# Editing a minibinder against ribonuclease VapC

The target is ribonuclease VapC from Planctomycetota.

Target sequence: MLVYLDSVICIYAVEGAPSFQARARARLAKAVAAKGIPVISDLTWLECRFKPIRLRDAVGLAEMEAFLNSSDVLRAPITTTVFERACQIRARHNFRLADALHLAAAIEPGCDLFLTNDHRLGKFPDIAVEVLG

Starting binder sequence: MNRRLAQRQADELIAQFDKYFARAQRLLAAGDLDRVRSMIKYLEYNMRLLKELEEYMTPSQRREFRRIQREGGEFIAKAFKEFAKDAEEKQ

All structures and effects described here come from computation, and none has been measured in an experiment.

## R23->W

Binder R23, on helix 1, rests against target D72 and hydrogen bonds to the backbone of target S71 and D72. With tryptophan here, the variant outperforms the starting design in silico and becomes the reference, the design on which further edits are made.

W23 gives up those hydrogen bonds and lies against target I37, D72, V73 and L74. Binder Y42 also loses its hydrogen bond to the target R75 backbone. Covering the nonpolar I37 and L74 side chains probably repays these losses.

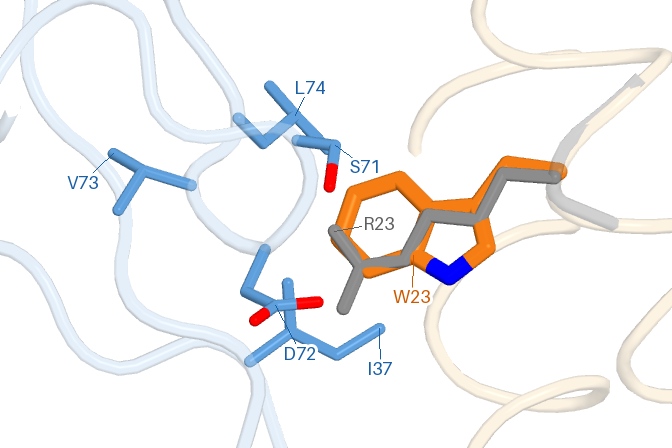
R23->W near target I37, D72, V73 and L74, with the old side chain in gray, the new one in orange and target residues in blue. Throughout, dashed lines are the polar contacts of just the one model drawn; the text goes by what most predictions agree on, which may be fewer bonds.

## E12->R

Binder E12, on helix 1, has no lasting contact with the target. Reversing its charge leaves predicted binding about the same, so the reference stands.

R12 forms a salt bridge with target D42, and binder Y42 regains its backbone hydrogen bond. However, R12 also sits near the positive target R75, and repulsion may cancel the benefit.

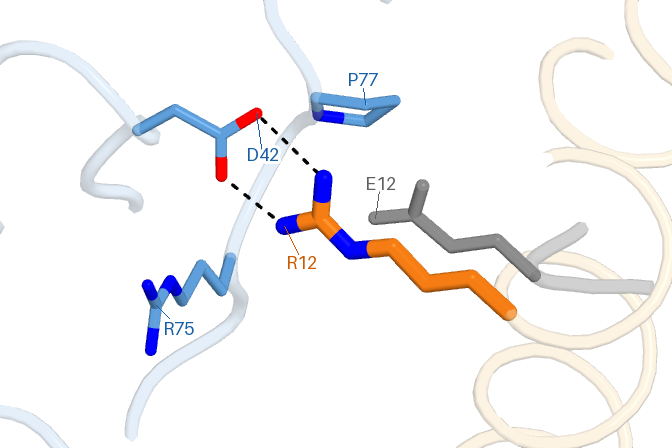
E12->R with target D42, R75 and P77.

## Y42->F

In the reference, binder Y42 on helix 2 touches target L74. Phenylalanine keeps the ring and removes the hydroxyl. This variant is expected to be a stronger binder, and F42 joins W23 in the reference.

F42 nestles among target L2, L74, A76 and P109. Elsewhere, binder Q16 gains a hydrogen bond to the target R75 backbone, and binder L49 meets target P77. A hydroxyl is costly to bury, so this nonpolar patch probably accepts the plain ring more readily.

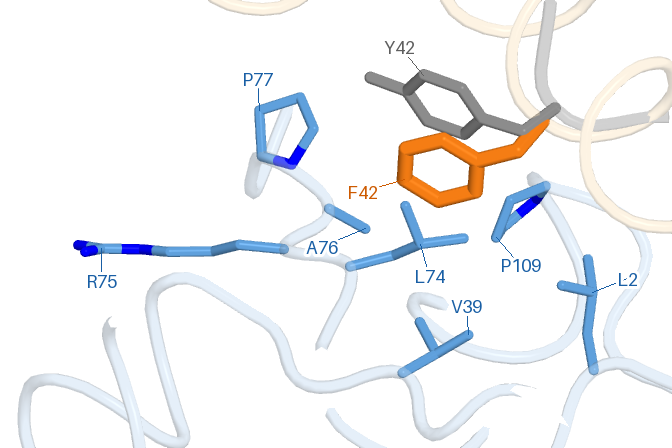
Y42->F with target L2, L74, A76 and P109.

## W23->L/F42->Y/Y45->V/L49->F

Binder W23 contacts target I37, S71, D72 and L74, while F42 occupies the nonpolar patch. Farther along helix 2, Y45 lies against target E108 and P109, and L49 against target P77 and T79. Edited at all four positions, the variant underperforms the reference in silico by a wide margin and is dropped.

L23 only grazes target S71 and D72. Y42 hydrogen bonds to the target R75 backbone but keeps only L74 of the patch. V45 loses target E108, while F49 retains its predecessor's partners. Reduced coverage of the target probably explains the decline, though no single edit can be blamed.

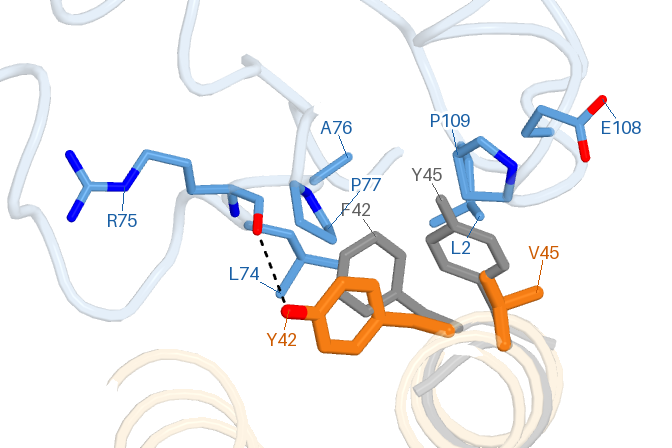
F42->Y and Y45->V with target L2, L74, R75, E108 and P109.

## W23->M

Methionine, flexible and nonpolar, replaces the binder ring that covers target I37, S71, D72 and L74. The variant performs on a par with the reference in silico, and W23 stays.

M23 holds only the contact with target I37, and binder Q16 loses its hydrogen bond. This suggests that reaching I37 with a nonpolar group matters more than having a large ring.

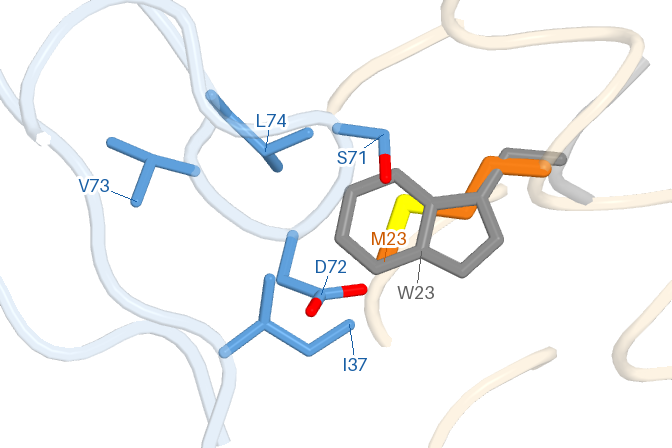
W23->M with target I37, S71, D72 and L74.

## Y20->M

Binder Y20, on helix 1, leans on target L74 and hydrogen bonds to the target R75 backbone. The methionine variant is expected to be a weaker binder and is not kept.

M20 still touches L74, and binder F42 picks up target V39, but the hydrogen bond is gone. Tyrosine probably suits this spot because it combines a broad ring with a hydroxyl that reaches the backbone of the target strand.

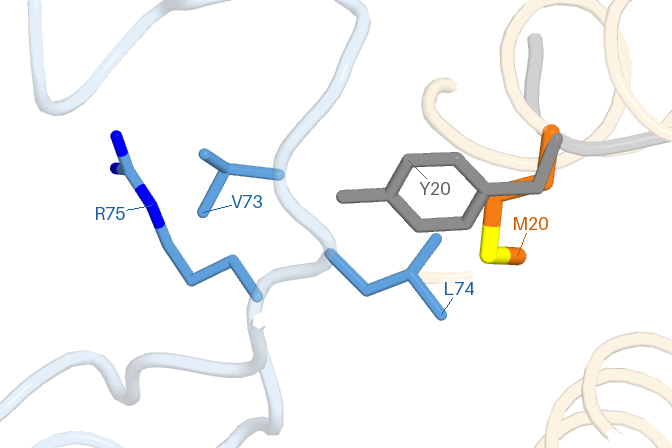
Y20->M with target V73, L74 and R75.

## W23->M/F42->Y/N46->L/E89->A

Binder W23 and F42 both contact target L74 and the surface around it, whereas N46 on helix 2 and E89 on helix 3 have no steady target partner. In silico, the combination underperforms the reference, which is retained.

M23 now only skims the target, and binder Q16 loses its hydrogen bond. Y42 bonds to the backbone of target R75 and A76 but no longer fits closely against L2 or A76. L46 and A89 remain disengaged. Given the earlier single edits, the restored hydroxyl is a plausible cause, although this variant does not isolate it.

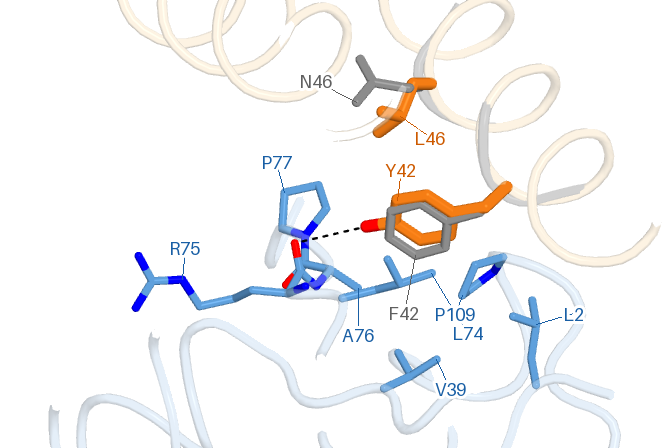
F42->Y and N46->L with target L2, L74, R75, A76 and P109.

## K19->E

Binder K19, on helix 1, makes no persistent target contact. Switching it to glutamate has little effect on predicted binding, and the edit is left behind.

E19 finds no partner either, which probably explains why the reversed charge matters so little.

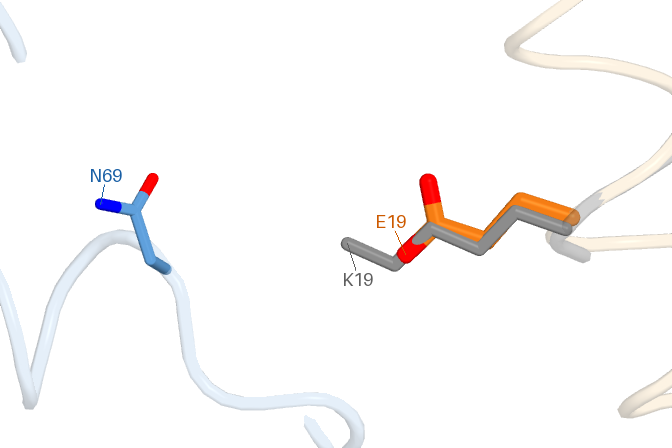
K19->E with target N69.

## D34->E

Binder D34, early in helix 2, touches target K35. Glutamate carries the same charge on a longer side chain. The variant roughly matches the reference in silico and does not replace it.

E34 rests against the same lysine, so the extra reach appears to add nothing.

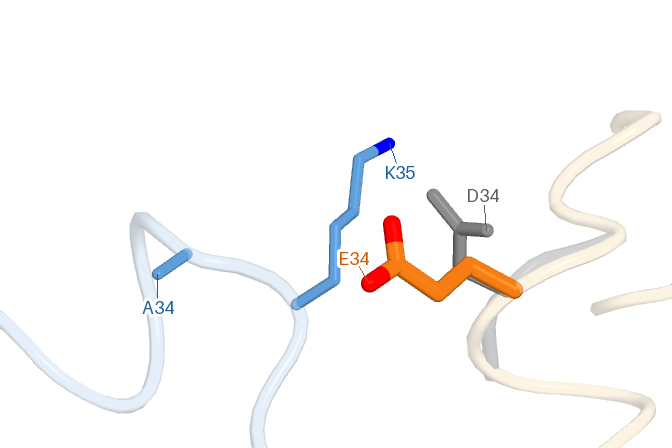
D34->E with target A34 and K35.

## E52->A

Binder E52, on helix 2, just brushes target T81. Trimming it to alanine is expected to give a binder of similar strength, so E52 remains.

A52 has no steady contact, suggesting that this position is peripheral. The hydrogen bond from binder Q16 disappears, again without evident cost.

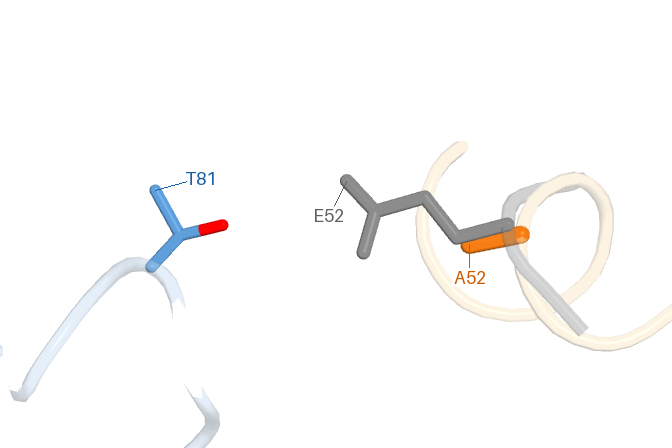
E52->A with target T81.

## K19->R

Binder K19, which lacks a stable target partner, now becomes arginine and keeps its positive charge. Computed binding is essentially unchanged, as is the reference.

R19 does not engage the target. With either charge tolerated, this position seems to contribute little to the interface.

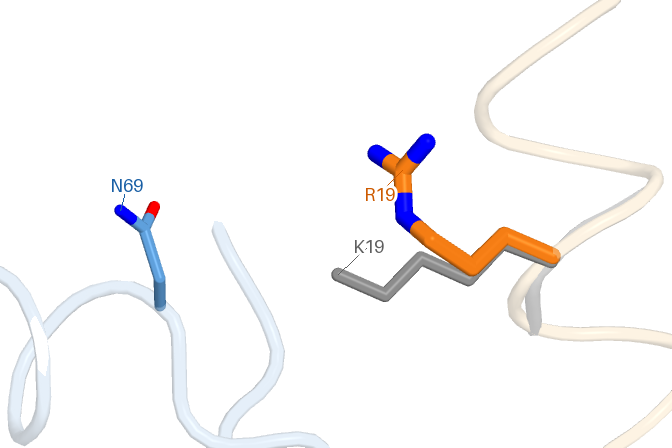
K19->R with target N69.

## D32->N

Binder D32, in the loop between helices 1 and 2, forms a salt bridge with target K35. Asparagine has nearly the same shape but is neutral. The variant underperforms in silico, and D32 is retained.

N32 makes only glancing contact with the lysine. Because size hardly changes, the lost charge pairing is the likely cause.

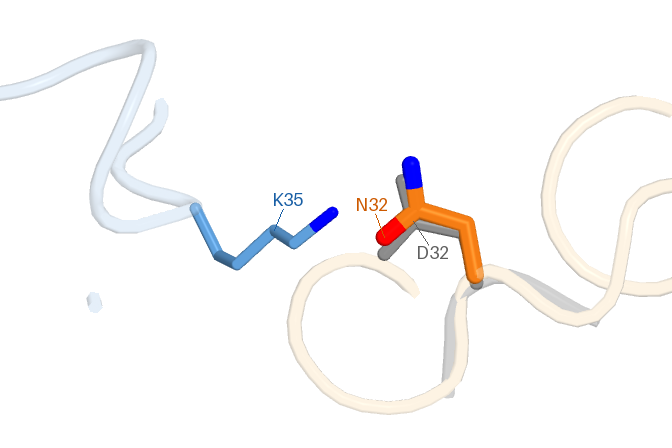
D32->N with target K35.

## Y20->H/K41->Y/F42->L/R48->H

Binder Y20 engages target L74 and R75, and F42 fills the nonpolar patch. On helix 2, K41 touches target L2 and G110, hydrogen bonds to the G110 backbone and forms a salt bridge with target D112, while binder R48 scarcely reaches target E108. This variant is expected to be a much weaker binder and is discarded.

The binder cannot be placed on the target with confidence, so there are no new contacts to interpret. Disturbing several well-connected residues together may be too much, but their individual shares are unknown.

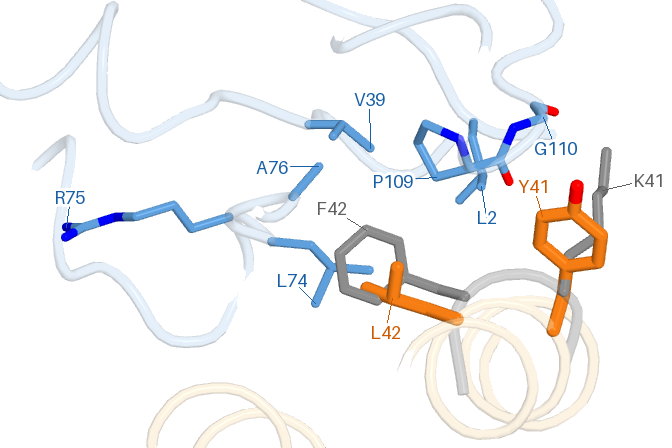
K41->Y and F42->L with target L2, L74, A76, P109 and G110.

## D32->V

The binder's loop aspartate, paired with target K35, is exchanged for a branched, nonpolar valine. The result heavily underperforms the reference in silico and is set aside.

The valine hardly meets K35, and the salt bridge is lost. Binder R35 no longer sits close to that lysine's like charge, but any relief is insufficient. As with asparagine, the missing charge probably matters. The contacts do not explain the larger drop, though valine may suit the loop's shape poorly.

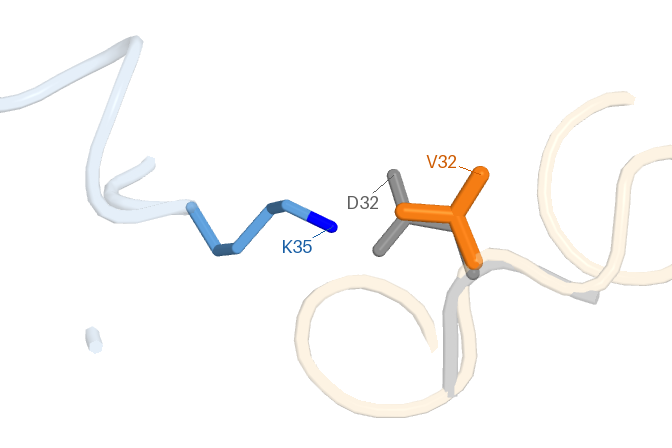
D32->V with target K35.

## L13->F/Y20->F/R35->Q/R48->L

Binder L13 on helix 1 and R48 on helix 2 lightly touch target P77 and E108, respectively. Binder Y20 contacts target L74 and the R75 backbone, and binder R35 on helix 2 lies along target K35 and I37 while hydrogen bonding to the target V32 backbone. Together, the edits are expected to make a far weaker binder, and none is kept.

F13 settles against target P77, and L48 has no steady partner. F20 and Q35 stay in contact with the target but lose their backbone hydrogen bonds, as does binder Q16. Binder D34 leaves target K35, while W23 gains target V73. The added nonpolar contact apparently cannot replace the lost polar interactions, though the edits cannot be judged separately.

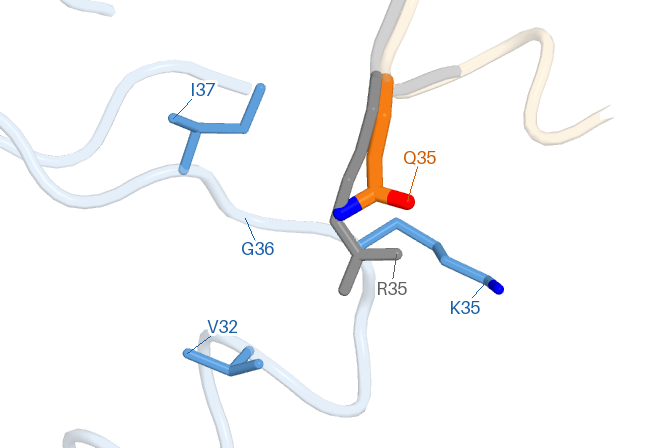
R35->Q with target V32, K35, G36 and I37.

## E12->R/D34->E/E55->R/E88->A

Binder D34 touches target K35, whereas E12, E55 and E88, on binder helices 1, 2 and 3, have no regular target contact. This variant outperforms the reference in silico, and all four edits are carried forward.

R12 forms a salt bridge with target D42 and lies against target P77, this time without the close approach to R75. E34 still touches target K35, and neither R55 nor A88 engages the target. E12->R and D34->E each made little difference alone, although the former was tested before F42 was present. A better-seated R12 or the binder's more positive net charge might help, but no single edit can take the credit.

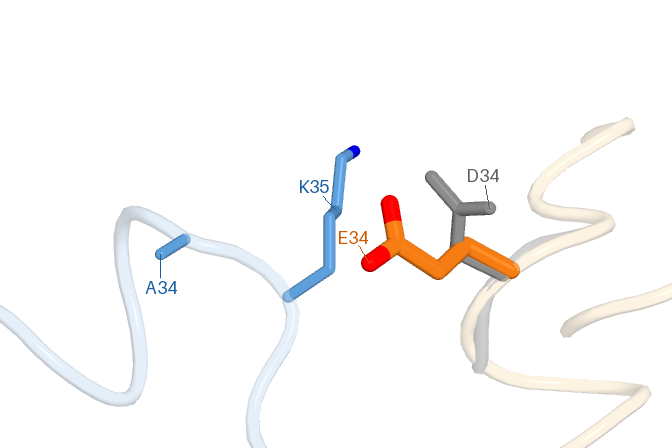
D34->E with target A34 and K35.

## The resulting design and what VapC wants

The best design carries E12->R/R23->W/D34->E/Y42->F/E55->R/E88->A and is expected to be a much stronger binder than the starting design.

Final binder sequence: MNRRLAQRQADRLIAQFDKYFAWAQRLLAAGDLERVRSMIKFLEYNMRLLKELERYMTPSQRREFRRIQREGGEFIAKAFKEFAKDAAEKQ

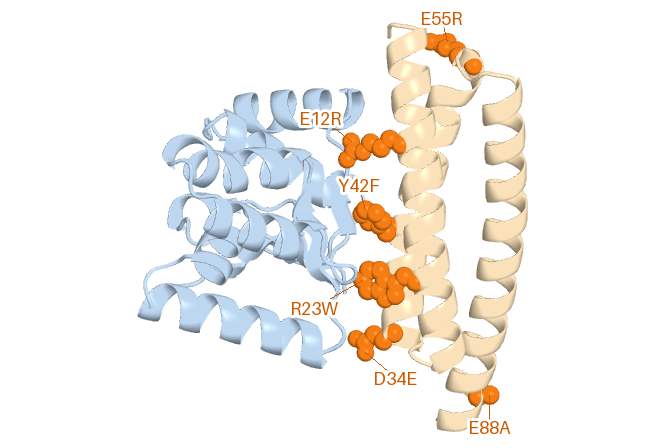
The final complex, with the target in pale blue, the binder in pale orange and side chains that differ from the start as orange spheres.

The predictions favor a binder that covers the nonpolar surface formed by target L2, I37, L74, A76 and P109. At binder position 42, they prefer phenylalanine to tyrosine. At position 23, they favor a nonpolar side chain that reaches target I37, with tryptophan and methionine serving about equally.

Around this core, they favor specific polar partners: tyrosine at binder position 20 for the target R75 backbone, and aspartate at position 32 for target K35. Binder R35, K41, Y45 and L49 are sensible to preserve for their contacts, although they were changed only in groups. Binder S38 and M39 also sit in the interface but are untested. Arginine at position 12 can pair with target D42, with a predicted gain seen only in combination.

The single edits tried at binder positions 19, 34 and 52 make little computed difference. What the predictions discourage is neutralizing position 32, restoring the hydroxyl at position 42, or giving up the backbone hydrogen bond at position 20 for nonpolar contact alone.